# Editing a minibinder against a Streptomyces flavoprotein

The starting design is a 64-residue minibinder with three strands and a helix, and its target is a flavoprotein domain-containing protein from Streptomyces.

Target: MTPQVLYLIACAAGPTQRDVLPKAEAMLVAPLSCTSLNKWANGIADTLAIGLVSEGVNMGVPVLAMPYFNQAQGRQPAVPRSVADLRAQNVKYLDGPAGYELHPPKQGAPAAFPWERALRALEEVVSG

Starting binder: EDFDDSVFVIYIARGDDDTTYEIVVLIDSDDGDLIDLYVSKSSSHFFLFFKILLKKLKKRFRLN

The two are predicted to dock like this:
């Protein structure tokens, strides 16, 4: 399947048409917002992103997630529960020093997001 | 200080001829719609491909 064919299929895709995308061997979702984390853990797959990763987990596809939100959002009691739920489903949640360490409020820096760390984790799962 | 309501789903897929593809799905986090899709054949320069793609996306979304 050529890249142009994959592009055309994906351009027609929406939340209800994600079946036309090629089968994944591994997935990484980043950045994972606090809202998306909680929706995912509670089975609310109302966006293409949550739909893809939640279906992938249920099909046995290795799924990684790297969070991006501030420390005050991270203190929300639902967050530790959601993280625990995802980890129980074998999602590799890339937080802390080996992933993304949450930043203080108003000190976010998307350009400093550790994309290389996330991509290496994805590559290791595939090659591994 | 934020990713402008965007999320990436990056995944590895295998075609019928055992060709491996690196697929980046860019999705609006608010309405959940597909913003863009980038597909490339996997190579030994996986990080180089992604760095080039990220540079283009940073320009599009005014990230640094």
């Amino acid at each position: 399947m050529t890249p142009q064919v994959l592009y055309l299929i994906a351009c027609a895709a929406g939340p209800t048409q994600r079946d036309v995308l090629p089968k994944a061997e591994a997935m990484l979702v980043a950045p994972l917002s606090c809202t998306s984390l909680n929706k995912w853990a509670n089975g609310i797959a109302d966006t293409l992103a949550i739909g893809l990763v939640s279906e992938g987990v249920n099909m046995g596809v290795p799924v990684l997630a790297m969070p991006y939100f501030n420390q005050a959002q991270g203190r929300q009691p639902a967050v530790p529960r959601s993280v625990a739920d995802l980890r129980a489903q074998n999602v590799k949640y890339l937080d802390g020093p080996a992933g993304y360490e949450l930043h203080p409020p108003k000190q976010g820096a998307p350009a400093a997001f550790p994309w290389e760390r996330a991509l290496r984790a994805l590559e290791e799962v595939v090659s591994g | 200080e934020d990713f402008d309501d965007s999320v990436f789903v990056i995944y590895i897929a295998r075609g019928d001829d055992d060709t491996t593809y690196e697929i980046v799905v860019l999705i609006d986090s608010d309405d959940g719609d597909l913003i863009d899709l980038y597909v490339s054949k996997s190579s030994s320069h996986f990080f180089l491909f992604f760095k080039i793609l990220l540079k283009k996306l940073k320009k599009r979304f005014r990230l640094n």

All structures here are computed, so every effect on binding is a prediction rather than a measurement.

The binder's first strand pairs with a target strand: binder F8, I10 and I12 hydrogen-bond through the backbone to target A30, L28 and E25/A26, respectively. Binder F47, F50 and L54 lay the helix against target W115, L119 and R120. Salt bridges join binder R14 to target E25 and binder K51 to target E116. Each design below edits the current lead, the best binder so far.

## Design 1

What does D2->S + A13->F + F50->L do to the starting binder?

The predicted effect is strongly negative. Beforehand, binder D2 only grazes the target, A13 in the first strand meets target P22, and helical F50 meets target L119. Afterward, no reliable pose emerges, so contacts cannot single out a cause. The start remains the lead.

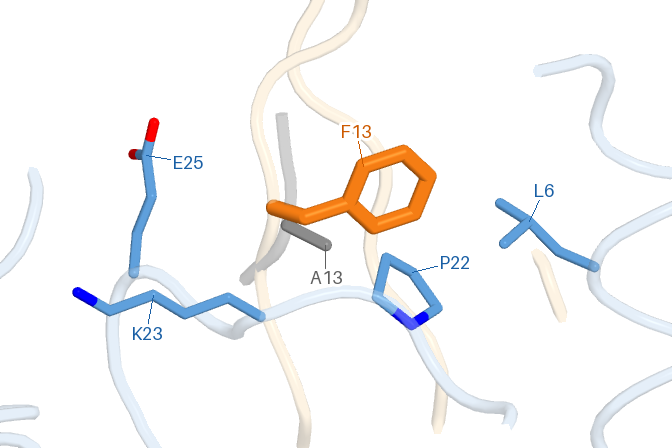
A13->F near target L6, P22, K23 and E25, with the old side chain gray, the new one orange and target residues blue. Each close-up shows one of several predicted models, with close polar atoms joined by dashes; the text follows the consensus of the predictions, so the two can differ.

## Design 2

How does the binder fare with F8->I + L37->A?

It comes out about level in the prediction. The strand pairing slips by one residue, so binder V7 and V9 now bond to target A30 and L28. Binder I8 faces target A49 and L52, replacing V9 there, while the shortened third-strand residue 37 loses target Y7 and A10. Backbone bonds can form in either alignment, which may explain the tolerance. Neither edit is kept.

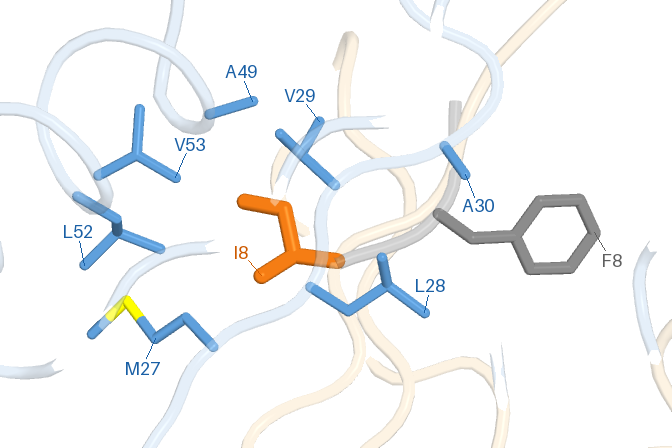
F8->I beside target L28, A30, A49 and L52.

## Design 3

What follows from V7->M + Y11->S + D28->E, all in strands?

The modelled interaction gets stronger, and this becomes the current lead. The pose shifts, and the longer, flexible binder M7 settles against target V29, S36, A49 and I50. Binder E28 reaches the backbone of target A49, a hydrogen bond the shorter aspartate lacks. Binder S11 gives up tyrosine's contacts with target P22, A24 and M27. Added reach plausibly helps, but the edits share the credit.

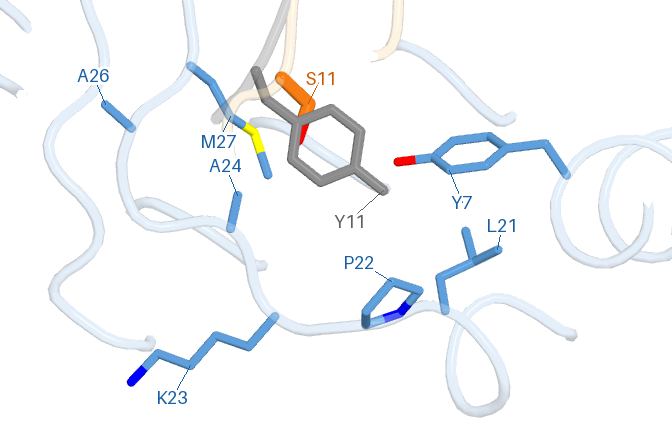
Y11->S near target Y7, P22, A24 and M27.

## Design 4

Where does S44->N + L54->R leave the binder?

It falls behind in the prediction and is dropped. Binder loop residue 44 has no steady target contact in either form. Helical L54 rests against target W115, and arginine loses that contact, suggesting that a nonpolar side chain suits this spot better.

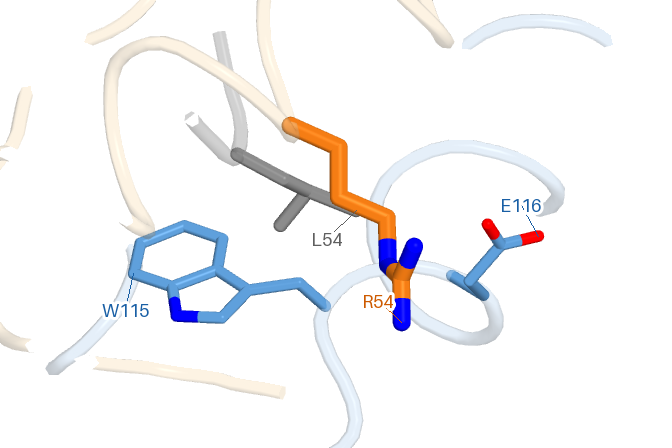
L54->R near target W115 and E116.

## Design 5

What happens with the loop edits G32->P + S44->W?

They are predicted to destabilize the complex severely, and the lead stands. Binder G32 originally just brushes target T47, and S44 has no steady partner. The edited binder finds no dependable pose. Proline may forbid a turn that glycine allows, but contacts cannot settle this.

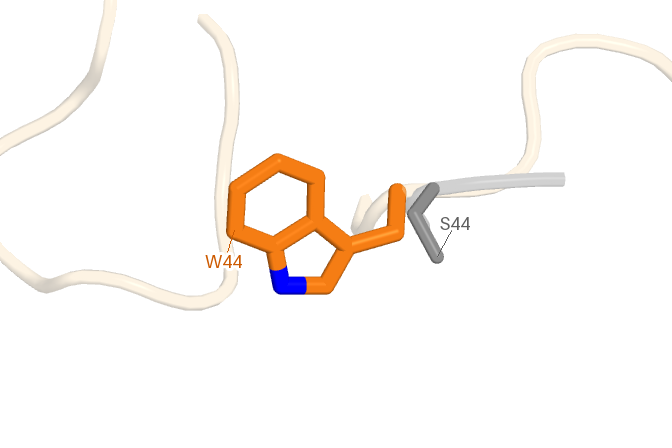
S44->W, with no target residue close enough to draw.

## Design 6

How does S6->Q + F8->I + R14->Y compare with the lead?

The combination is predicted to be neutral and is not kept. Binder Q6 stays peripheral. Binder I8 retains the backbone bond to target A30 but loses target W115, which binder F61 now touches. Binder Y14 still lies against target E25 without a salt bridge, so that charge pair appears dispensable here.

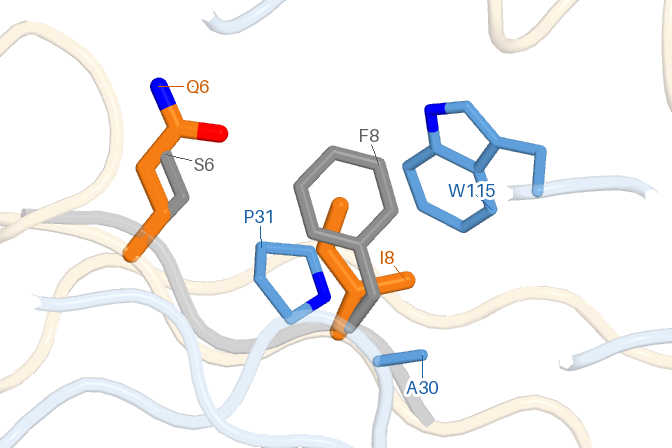
F8->I and S6->Q near target A30, P31 and W115.

## Design 7

What is the effect of I12->V + A13->F + F46->L?

The predicted effect is positive, giving a new lead. Binder V12 preserves the strand pairing and the contacts with target L122 and V126. Where alanine hardly reaches, binder F13 spreads across target P3, Y7, P22, K23 and A24. Helical L46 keeps target E123 and adds V126. Fuller nonpolar coverage is a plausible cause, though no edit is isolated. Evidently F13, also in design 1, is acceptable in this setting.

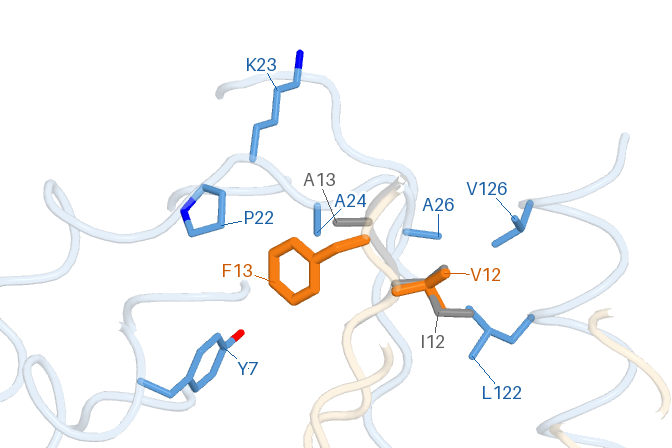
I12->V and A13->F among target Y7, P22, K23, A24, L122 and V126.

## Design 8

What comes of G32->S + L37->W + F47->K?

The modelled interaction gets weaker, so the lead is unchanged. Binder S32 has no steady partner, and bulky W37 trades target Y7 and L8 for V5. Helical K47 touches target E123 but forms no salt bridge and loses the backbone hydrogen bond there. Binder S11 and F13 also lose target Y7. These losses may outweigh new bonds from binder E28 to target T47 and L48.

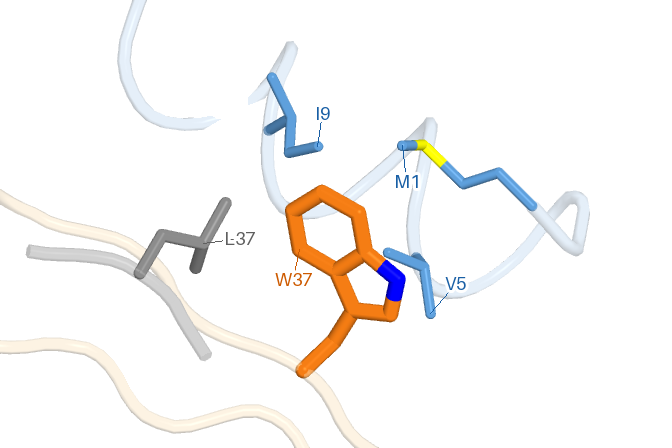
L37->W near target M1, V5 and I9, with the old binder laid onto the new pose.

## Design 9

How does the complex respond to F8->E + F13->V + D30->E?

The set is predicted to be strongly deleterious and is discarded. Binder E8 keeps its strand pairing but places a charge beside target W115 and loses P31. The smaller binder V13 loses target P3, Y7 and K23. In the loop, binder E30 keeps hydrogen bonds to target S33 and S36 but loses T35 and K39. Charge on a nonpolar patch and thinner coverage could both contribute.

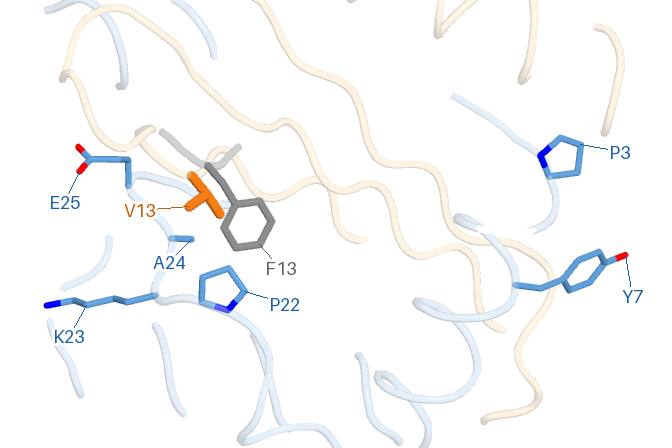
F13->V near target P3, Y7, P22, K23 and A24.

## Design 10

What does F3->P + F50->L do?

It is predicted to stabilize the complex and becomes the current lead. Binder F3 touches target P31, Y68, P110, F113 and W115, whereas proline keeps only P110. Helical L50 keeps target L119 but gives up L122 and E123. Elsewhere, binder V9 gains target V29, and binder E28 bonds to target T47 and the L48 backbone. Smaller side chains may let the binder seat differently, but the contacts do not clearly explain the gain.

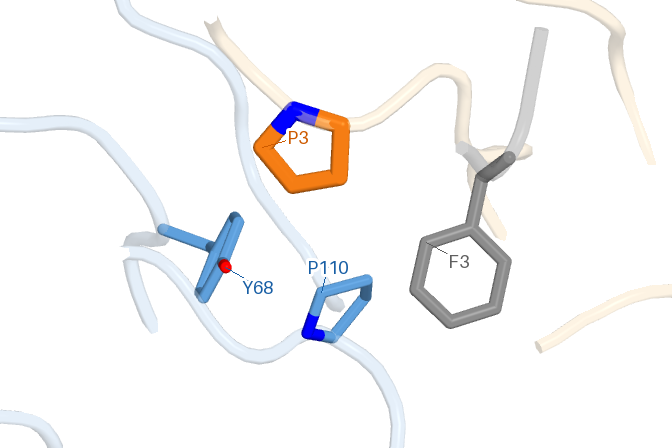
F3->P near target Y68 and P110, with the old binder laid onto the new pose.

## Design 11

How does D2->S + F47->S + L57->M fare?

This design comes out behind in the prediction and is set aside. Binder F47 spans target E116, L119, R120 and E123, while serine scarcely reaches E123. The salt bridge from binder K51 to target E116 also disappears. Binder S2 stays peripheral, and helical M57 gains target W115. Losing the ring's broad coverage is a plausible cost.

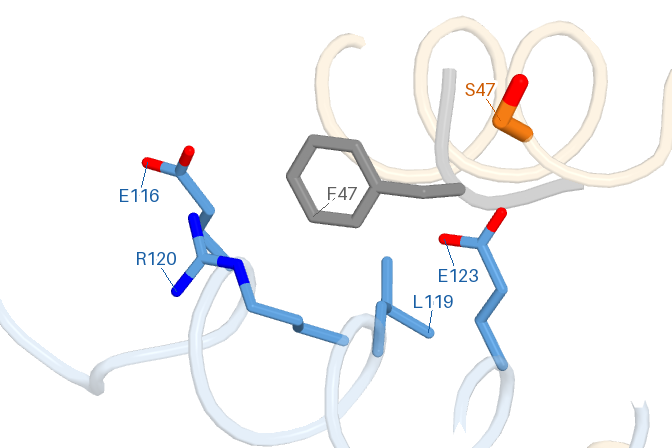
F47->S opposite target E116, L119, R120 and E123.

## Design 12

What results from D4->G + L63->V, near the binder's two ends?

The predicted effect is negative, and neither edit is carried forward. Neither loop position has a steady target contact before or after. Binder E28 loses its bond to target T47, but other contacts appear, so the interface offers no clear explanation.

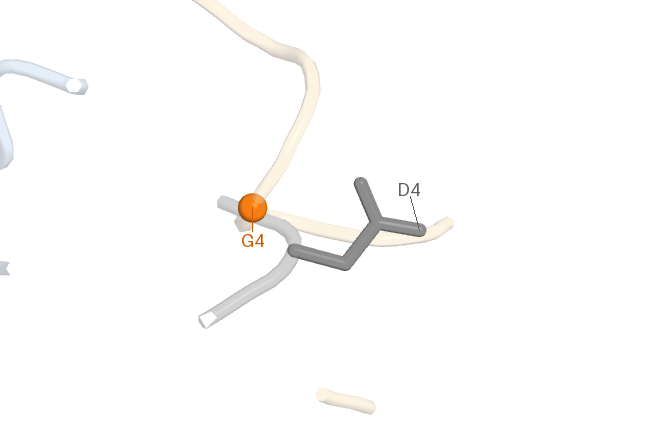
D4->G, with the old binder laid onto the new pose and no target residue close enough to draw.

## Design 13

What about R14->K + L63->V?

The modelled interaction weakens, leaving the lead in place. Binder K14 touches target E25 but loses the salt bridge, and V63 has no steady partner. Design 6 loses the same bridge without a net penalty, while design 12 shares L63->V, so the bridge cannot safely be blamed.

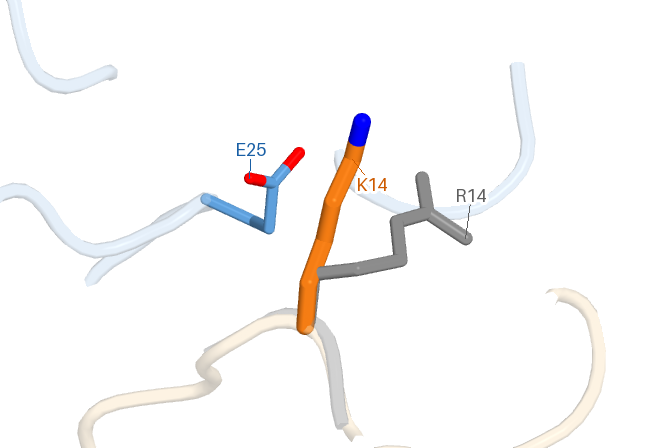
R14->K beside target E25.

## Design 14

Where does D2->S + Y21->R + F47->S land?

It lands far behind in the prediction and is dropped. Binder S2 remains marginal, and S47 again gives up the ring's hold on the target helix. Second-strand R21 trades target V126 for a salt bridge with E25. The pose shifts, and binder E28 loses its bonds to target T47 and L48. The new charge pair apparently cannot compensate.

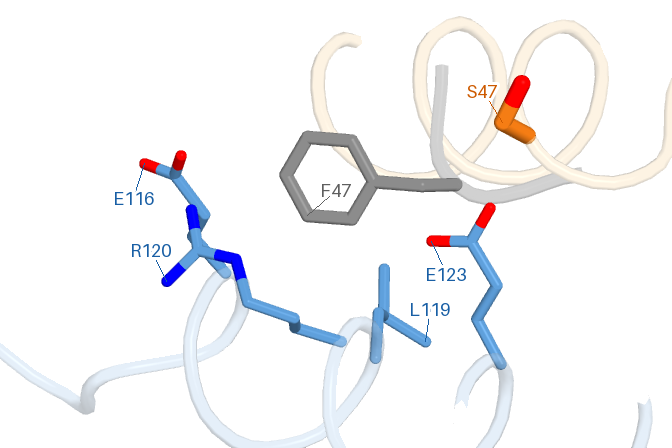
F47->S facing target E116, L119, R120 and E123.

## Design 15

What is the effect of E1->Q + F13->L?

The modelled interaction is essentially unchanged, and the lead stays. Binder residue 1 only skims the target in either form. In the current lead, binder F13 touches just target K23 and A24, and leucine retains A24. An aromatic ring therefore seems unnecessary here.

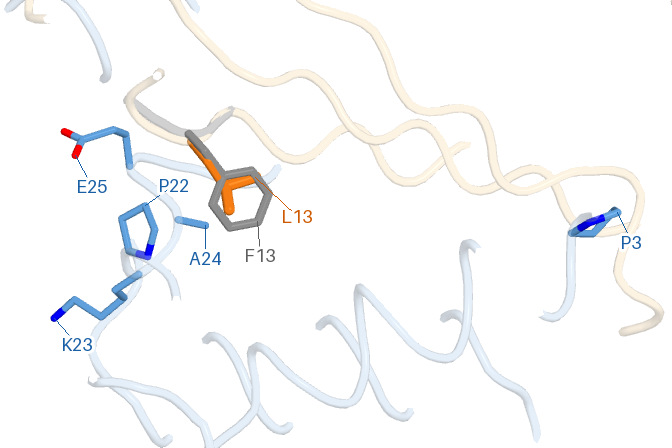
F13->L near target P22, K23 and A24.

## Design 16

How does D2->S + Y21->R + L57->M turn out?

It is predicted to be deleterious and is not adopted. Binder R21 bridges to target E25 while keeping V126, and S2 and M57 make no firm contact. Binder F47 loses its backbone bond to target E123. The setback is milder than in design 14, consistent with the value of F47, though D2->S accompanies every F47->S and may carry its own cost.

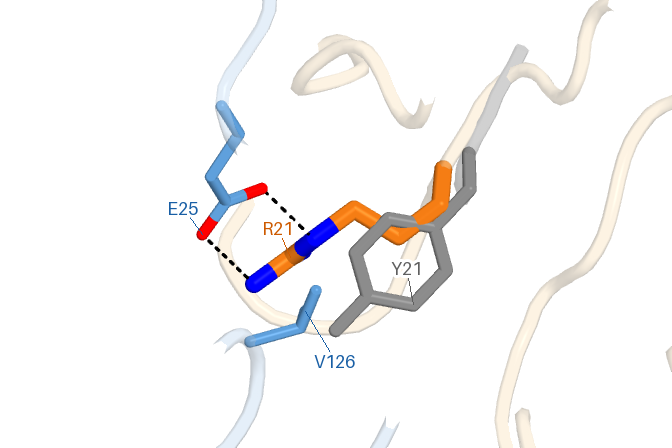
Y21->R near target E25 and V126.

## What the target wants

The best binder overall is design 10, far ahead of the start in the prediction. It carries F3->P + V7->M + Y11->S + I12->V + A13->F + D28->E + F46->L + F50->L.

Final binder: EDPDDSMFVISVFRGDDDTTYEIVVLIESDDGDLIDLYVSKSSSHLFLFLKILLKKLKKRFRLN

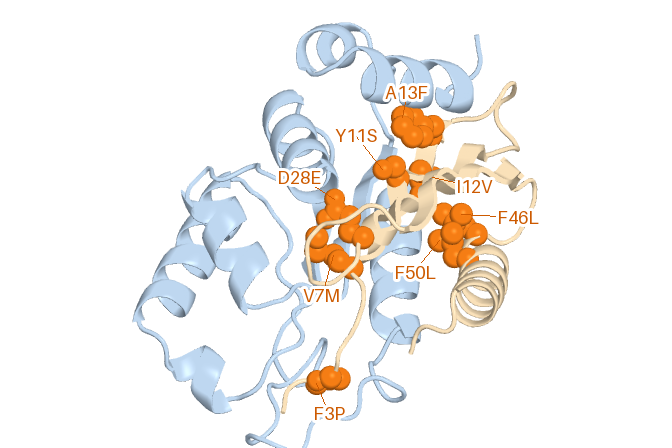
The final complex, with the target pale blue, the binder pale orange and side chains that differ from the start as orange spheres.

The predictions favor a binder strand paired with target E25 to A30 through binder positions 8, 10 and 12, with nonpolar side chains alongside. Binder M7 and V9 cover target V29, while I10 and V12 meet target L122. Position 8 accepts phenylalanine or isoleucine, and position 13 phenylalanine or leucine. Glutamate at binder 28 has the reach to hydrogen-bond with target T47 and the backbone of L48 and A49.

On the binder helix, the predictions favor phenylalanine at 47 and leucines at 46, 50 and 54, covering the target face from W115 to V126, with binder K51 paired to target E116.

Because edits come in groups, the cautions are tentative. The predictions disfavor designs with charge at binder 8, 47 or 54, serine at 47, or arginine at 21 despite its extra salt bridge. Designs altering binder D2, G32, S44 or L63 also fall behind, so loop residues with little target contact should not be assumed free to change.